# Antibody swaps against a PqqD family protein

The target is a PqqD family protein from Prevotellaceae.

Target sequence: MKFNPSFQLRTVCGEHVLLATGAELVDFNRLVTLNDTAFDIYQEFANKDFQIADVESFLLQHYDGATTTLVAADVARLIQEMKQEGVVIS

Starting antibody Fv, numbered sequentially along each chain: VH: EVQLVQSGAEVKKPGSSVKVSCKASGGSFSESPISWVRQAPGQGLEWMGVILHIFGITNYAQKFQGRVTITADESTSTAYMELSSLRSEDTAVYYCARGVHSLSRFDSWGQGTLVTVSS VL: NFMLTQPHSVSESPGKTVTISCTRSSGNSLSLNIQWYQQRPGSAPTTVIYENNKRASGVPDRFSGSIDSSSNSASLTISGLKTEDEADYYCQSASDLRLIFVFGGGTKLTVL

Predicted structure:
Amino acid sequence: MKFNPSFQLRTVCGEHVLLATGAELVDFNRLVTLNDTAFDIYQEFANKDFQIADVESFLLQHYDGATTTLVAADVARLIQEMKQEGVVIS
Amino acid sequence: EVQLVQSGAEVKKPGSSVKVSCKASGGSFSESPISWVRQAPGQGLEWMGVILHIFGITNYAQKFQGRVTITADESTSTAYMELSSLRSEDTAVYYCARGVHSLSRFDSWGQGTLVTVSS
Amino acid sequence: NFMLTQPHSVSESPGKTVTISCTRSSGNSLSLNIQWYQQRPGSAPTTVIYENNKRASGVPDRFSGSIDSSSNSASLTISGLKTEDEADYYCQSASDLRLIFVFGGGTKLTVL
């Protein structure tokens, strides 16, 4: 899977967002907010093909409170939501 | 010093619409998210929707989808919330609320607008 | 699509400490971002705590916030309780990816 290149990283109110604009579609802007964890994942994988296991390994290495069980549940939920929003594509 | 000043109380009949205004002062109007939050008598706070005008983004709570429209006029620094097909259950105080330094919270609140829906 | 659950009411005597809980039903527990608002009767809400544990300007040090990632929850703690602290308290968070906001059901604090 990969991040959809149609989404561009922006900063607003000191927070990170991904913004996609439909060049030919009126009223078709999508905005996805990135919390610190989602932003770290985006920075690591934005230009790579990756799998769920890669994201899990990344979080286990970068977060002191991360356990295998917690990370597995959080990554599965986050990736499912990112796919539903079109931010992650196959 | 961010302030939000709302339009006055309204009495409406079932089936009609209401449009509440929220004039902002201070800070960048178009770059701050403005949400609408209501509170029925004796009840809790209920988020209705948000506008982030700089990107042309509006999001609505599923409960209000199809009945609520949130708009903004940058030239007057004013946001609007319009709720259609009013019912007695829509009787509430309606607040606008603004995030100044965050997309995730409400730093400033309007004084509230009482909307009463009665026959 | 998550809910924030608070106790309906709590009470304690002046000078004591009270804790109000807020539990998120689902979402990424590594990314909890909880706000707390105070609402006195007839008034708009005001921010007490933002970003889990930061006090808003003018809020006394006896107000503190904390989170517990393992239980997907947050707490507002008020020590040295005063009669002026009697109010409704709401927790609030946003969805992980979208501009969607959720309030807890609110907690009425009574100072006896």

All structures and binding effects here come from computation rather than measurement.

## Heavy-chain D107E, light-chain N28S

With the starting antibody as the template, what do heavy-chain D107E and light-chain N28S do?

Result: Predicted affinity holds about level. Neither acid at CDR-H3 position 107 makes a lasting contact, and both asparagine and serine in CDR-L1 only graze target D74 and R77. The template stays.

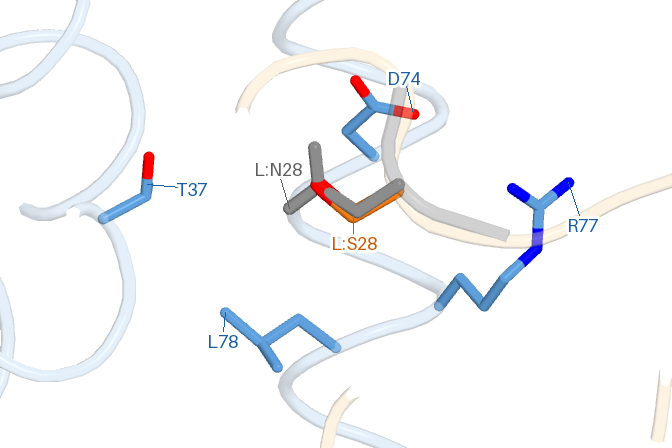
Light-chain N28S near target D74 and R77, with the old side chain gray, the new orange and target residues blue. Each close-up shows one of several predicted models, with close polar atoms joined by dashes; the description keeps to bonds found in a majority of the models.

## Heavy-chain L52F and S102G

What happens when L52F enlarges a CDR-H2 side chain and S102G removes one from CDR-H3?

Result: Predicted affinity falls. Phenylalanine rests against target V12 and L31, where leucine hardly reached, but glycine loses serine's hydrogen bond to target E15. That loss may outweigh the added packing.

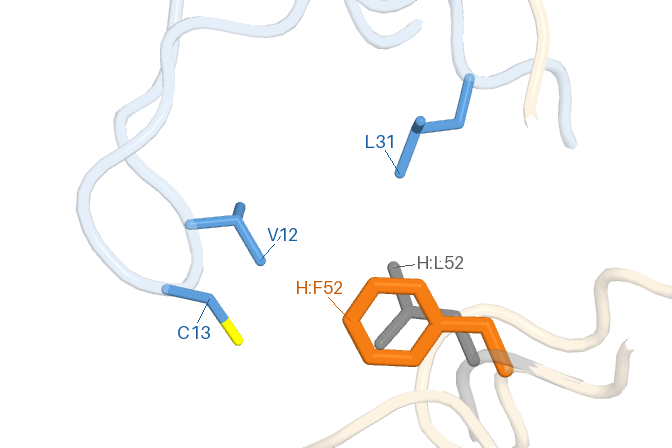
Heavy-chain L52F beside target V12, C13 and L31.

## Heavy-chain S102W, light-chain G27E

How does bulky heavy-chain S102W fare alongside acidic light-chain G27E?

Result: The predicted effect is strongly negative. This mutant cannot be placed reliably, so its contacts are unknown. Tryptophan lacks the hydroxyl that serine offered target E15 and might crowd the site, but either swap could be responsible.

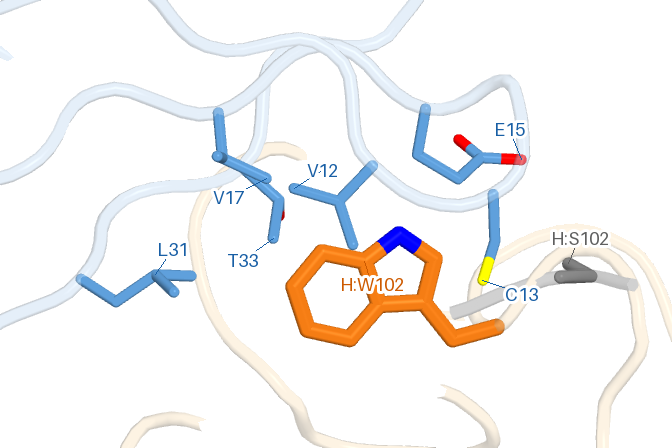
Heavy-chain S102W with target V12, C13 and E15.

## Heavy-chain L103W, light-chain N28S

What if tryptophan goes one position along, as heavy-chain L103W, with light-chain N28S?

Result: The predicted effect is roughly neutral. Tryptophan keeps the backbone hydrogen bond to target E15 and trades contact with target C13 for V17 and T33. Serine hydrogen-bonds to target D74. The new contacts bring no clear benefit, and neither swap is kept.

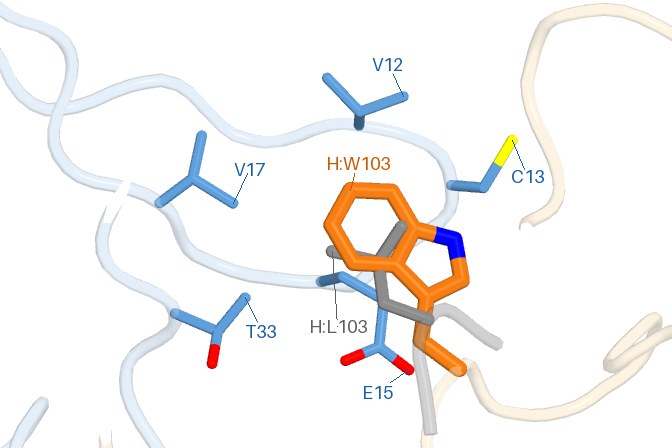
Heavy-chain L103W among target V12, E15, V17 and T33.

## Heavy-chain E31S, light-chain L97I

What follows from heavy-chain E31S in CDR-H1 and light-chain L97I in CDR-L3?

Result: The pair is predicted to destabilize the complex. Position 31 stays peripheral. Isoleucine loses leucine's packing against target L78 and M82 and its backbone hydrogen bonding to target T33. Branching nearer the backbone may fit this site poorly.

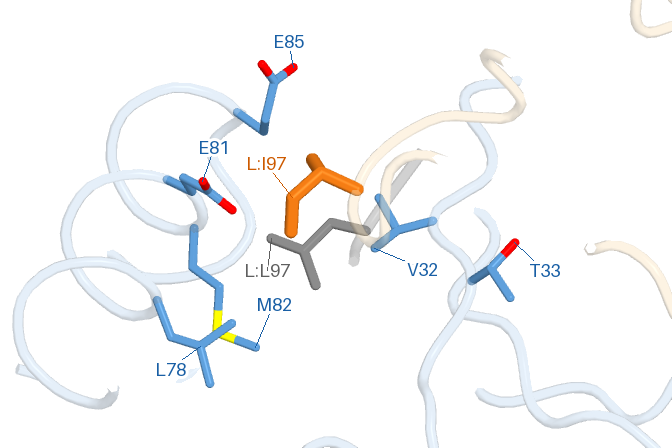
Light-chain L97I among target V32, T33, L78 and M82.

## Light-chain L30I and D96T

How does the complex respond to L30I in CDR-L1 with D96T in CDR-L3?

Result: Predicted affinity falls sharply. In the template, leucine lies against target L70, and aspartate sits near the like-charged target E81. Removing that charge might seem helpful, but the mutant has no trustworthy modelled structure to explain the decline.

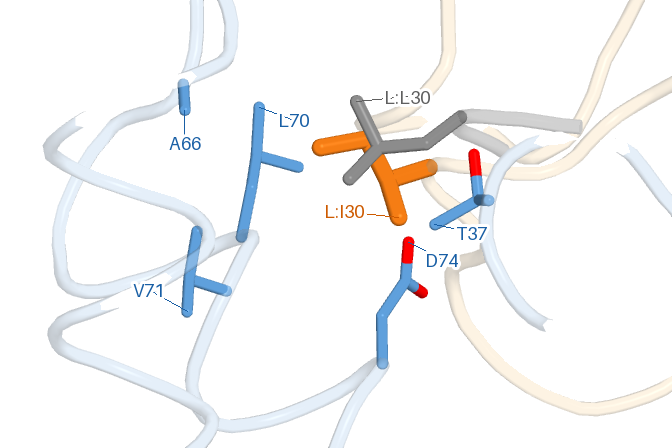
Light-chain L30I with target L70, V71 and D74.

## Heavy-chain G56D and I57T

What comes of making CDR-H2 more polar with G56D and I57T?

Result: Predicted affinity rises, and both swaps enter the template. Aspartate makes no stable contact, while threonine keeps isoleucine's contact with target L31 but leaves N29 and R30. Elsewhere, light-chain S29 and R98 gain backbone hydrogen bonds to target D74 and T33, respectively, so the benefit may be indirect.

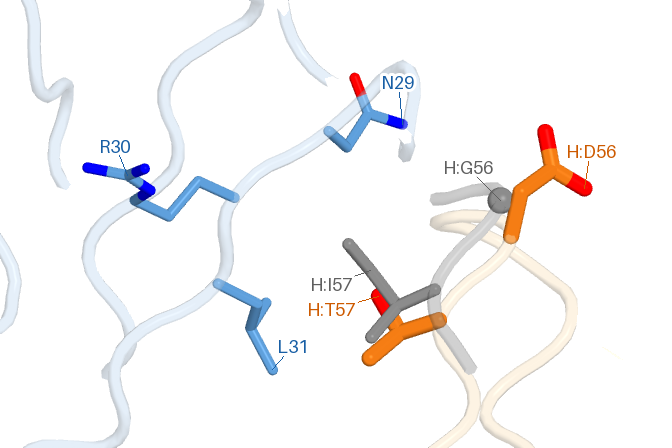
Heavy-chain G56D and I57T near target N29, R30 and L31.

## Light-chain S95G and R98K

What do S95G and R98K change in CDR-L3?

Result: The predicted effect is positive, and this mutant becomes the template. Lysine forms a salt bridge with target E85, against which arginine was packing, while position 95 still just brushes target T33. Light-chain S31 also shifts its hydrogen bond from target N35 to T37. Neither swap can take sole credit.

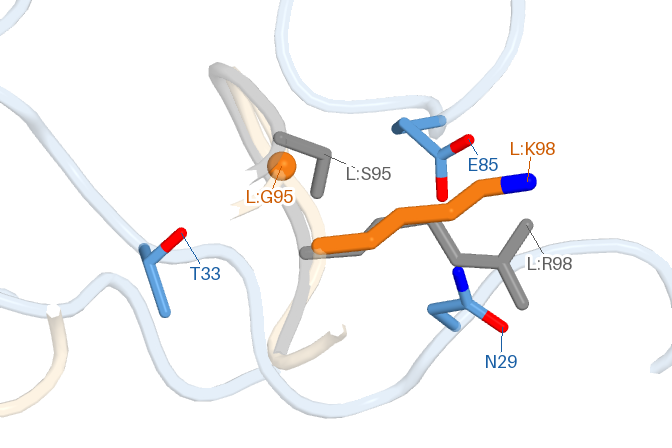
Light-chain S95G and R98K near target T33 and E85.

## Light-chain S31D and K98R

What if S31D puts an acid in CDR-L1 while K98R restores arginine?

Result: Predicted affinity falls steeply. Aspartate hydrogen-bonds to target N35, D36 and T37, but the salt bridge to target E85 disappears, as does a backbone hydrogen bond from light-chain L97 to target T33. Confining a negative charge beside target D36 may cost more than the new bonds repay.

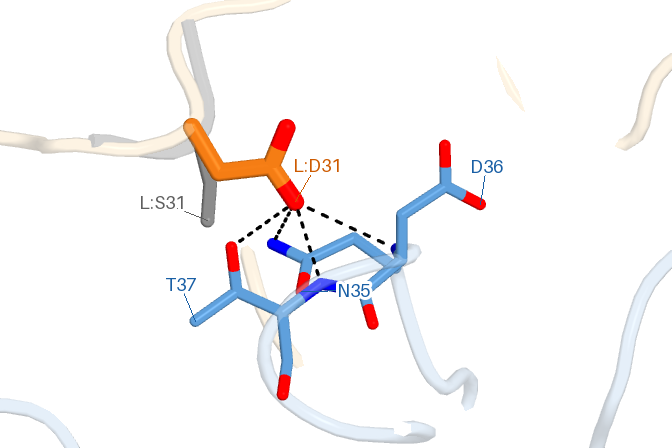
Light-chain S31D beside target N35, D36 and T37.

## Light-chain S31Y and L99T

How does aromatic S31Y fare with L99T in CDR-L3?

Result: These swaps are predicted to destabilize the complex greatly. Tyrosine still meets target N35 but lacks serine's hydrogen bond to target T37. Threonine contacts target L31 instead of T33, and heavy-chain F55 loses its own contact with that leucine. Position 31 may suit a small, neutral residue.

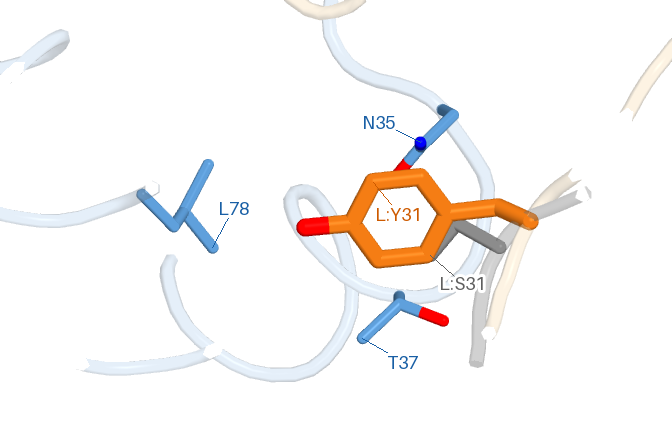
Light-chain S31Y near target N35, T37 and L78.

## Heavy-chain V100T

Does introducing a hydroxyl into CDR-H3 through V100T matter?

Result: Predicted affinity is essentially unchanged. These similarly shaped residues both only skim target C13, which probably explains the tolerance. The template keeps valine.

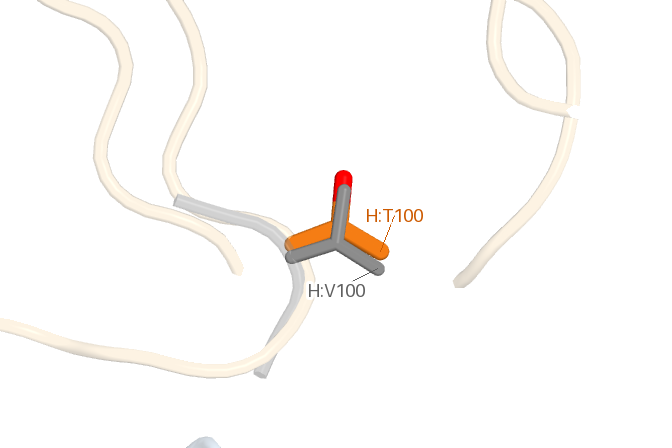
Heavy-chain V100T, with no target residue near enough to draw.

## Heavy-chain G99S, light-chain G27D

What happens when glycines gain side chains through heavy-chain G99S and light-chain G27D?

Result: The predicted effect is negative. Serine scarcely reaches target C13, and aspartate forms no salt bridge with nearby target R77. Hydrogen bonds from heavy-chain S102 to target E15 and light-chain S31 to target T37 vanish, perhaps because the loops shift.

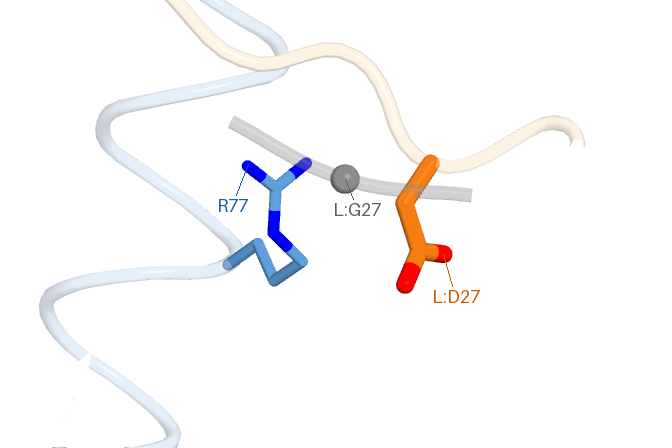
Light-chain G27D near target R77.

## Heavy-chain L103W, light-chain L30R

How does heavy-chain L103W behave with light-chain L30R as its partner?

Result: Predicted affinity falls. Arginine gains a salt bridge to target D74 but loses leucine's backbone hydrogen bond there, and the antibody's serine bonds to target E15 and T37 also go. Since L103W was tolerated earlier, arginine is the likelier cause, though the template has changed.

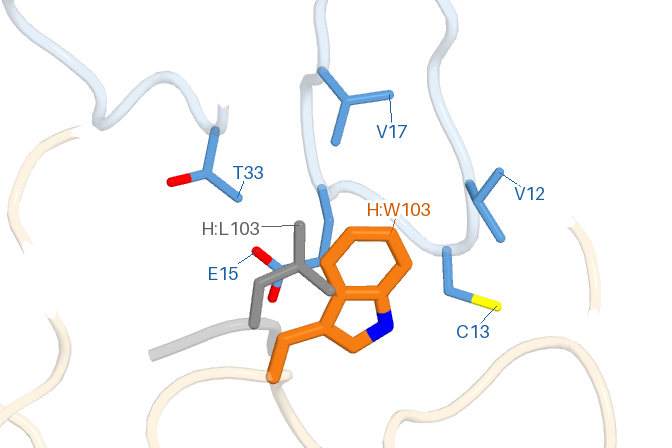
Heavy-chain L103W beside target V12, E15 and V17.

## Light-chain S29R and L30K

What does adding positive charge to CDR-L1 with S29R and L30K do?

Result: There is a large negative predicted effect. Both positions lose their backbone hydrogen bonds to target D74, and neither new side chain pairs with that acid. Opposite charge alone seems a poor substitute for a closely seated loop.

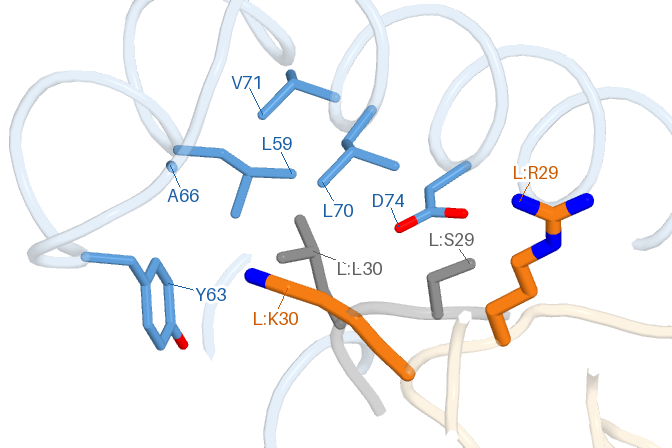
Light-chain S29R and L30K near target Y63, L70 and D74.

## Heavy-chain P33L, light-chain K98R

What about heavy-chain P33L in CDR-H1 together with light-chain K98R?

Result: This combination is predicted to destabilize the complex. Leucine loses proline's faint contact with target C13, while arginine keeps the salt bridge to target E85. These contacts do not explain the decline.

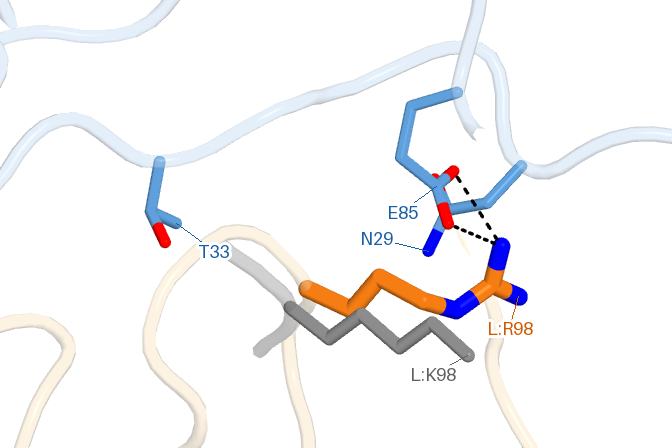
Light-chain K98R near target T33 and E85.

## Light-chain G27S

What does a small polar side chain do in CDR-L1, with G27S alone?

Result: The swap is predicted to stabilize the complex and joins the template. Where glycine barely reached target R77, serine hydrogen-bonds to it through both backbone and side chain. Light-chain N28 gains contacts with target L70 and R77, and light-chain L30 with target L59, suggesting a better-seated loop despite some losses elsewhere.

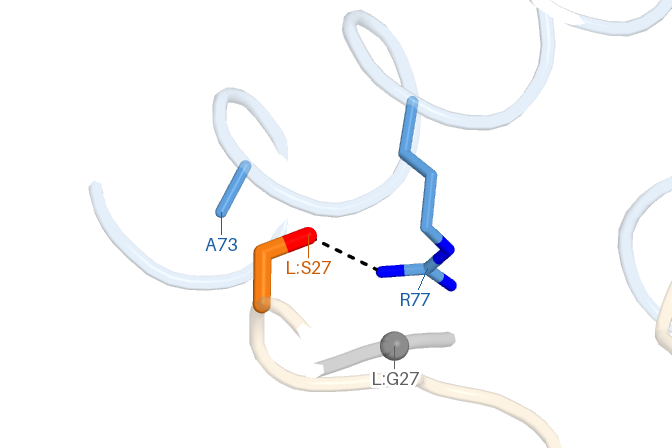
Light-chain G27S near target A73 and R77, with the old binder overlaid on the new pose.

## Light-chain N28S and K98R

How do N28S and K98R fare on this template?

Result: Predicted affinity falls a long way. Serine gives up asparagine's packing against target L70 and backbone hydrogen bond to target R77. Arginine keeps lysine's contacts, but light-chain D96 loses contacts with target N35 and L78. N28S, tolerated earlier, may matter now that asparagine is engaged, although every mutant carrying K98R has also declined.

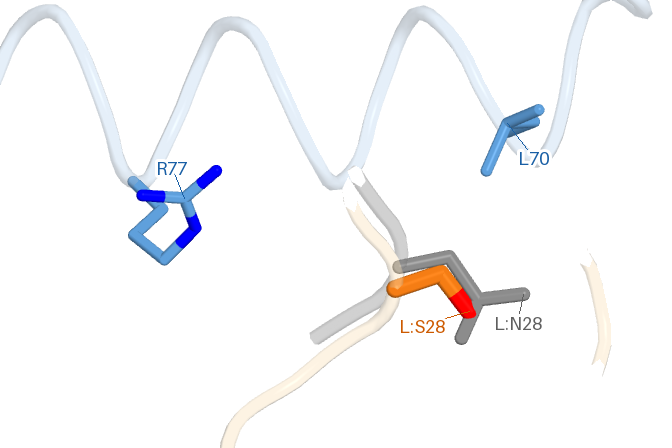
Light-chain N28S beside target L70 and R77.

## Heavy-chain F55I

What happens when F55I removes an aromatic ring from CDR-H2?

Result: Predicted affinity stays about the same. Isoleucine retains target L19 and L31 while losing V12, so a smaller hydrophobic side chain appears sufficient. Phenylalanine remains in the template.

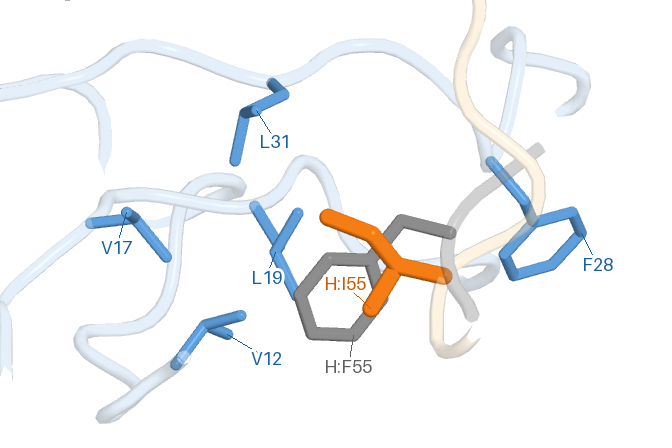
Heavy-chain F55I among target V12, L19 and L31.

## What the target wants from a binder

The best design carries heavy-chain G56D and I57T with light-chain G27S, S95G and R98K. Its predicted affinity is far above the starting antibody's, and its interface is modelled with confidence.

Final sequence: VH: EVQLVQSGAEVKKPGSSVKVSCKASGGSFSESPISWVRQAPGQGLEWMGVILHIFDTTNYAQKFQGRVTITADESTSTAYMELSSLRSEDTAVYYCARGVHSLSRFDSWGQGTLVTVSS VL: NFMLTQPHSVSESPGKTVTISCTRSSSNSLSLNIQWYQQRPGSAPTTVIYENNKRASGVPDRFSGSIDSSSNSASLTISGLKTEDEADYYCQSAGDLKLIFVFGGGTKLTVL

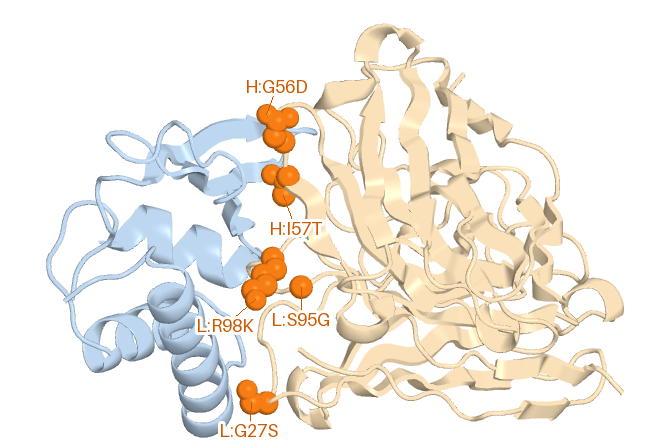
The final complex, with the target pale blue, the binder pale orange and changed side chains as orange spheres.

On the heavy chain, the predictions favor hydrophobic residues at 55 and 103, with some freedom in size, covering target V12, L19 and L31. They also favor serine at 102 to hydrogen-bond with target E15.

In CDR-L1, they favor neutral polar residues around a leucine: S27 and N28 engage target R77, S31 bonds to target T37, and L30 nestles against target L59, Y63, L70 and D74. In CDR-L3, D96 pairs with target N35 and R77, L97 combines hydrophobic packing with backbone bonding to target T33, and K98 bridges to target E85.

The predictions disfavor charged or bulky residues at light-chain 31, positive charges at 29 and 30, isoleucine at 30 or 97, and a return to arginine at 98, as well as replacing heavy-chain S102. These cautions all come from paired swaps, so each remains an inference.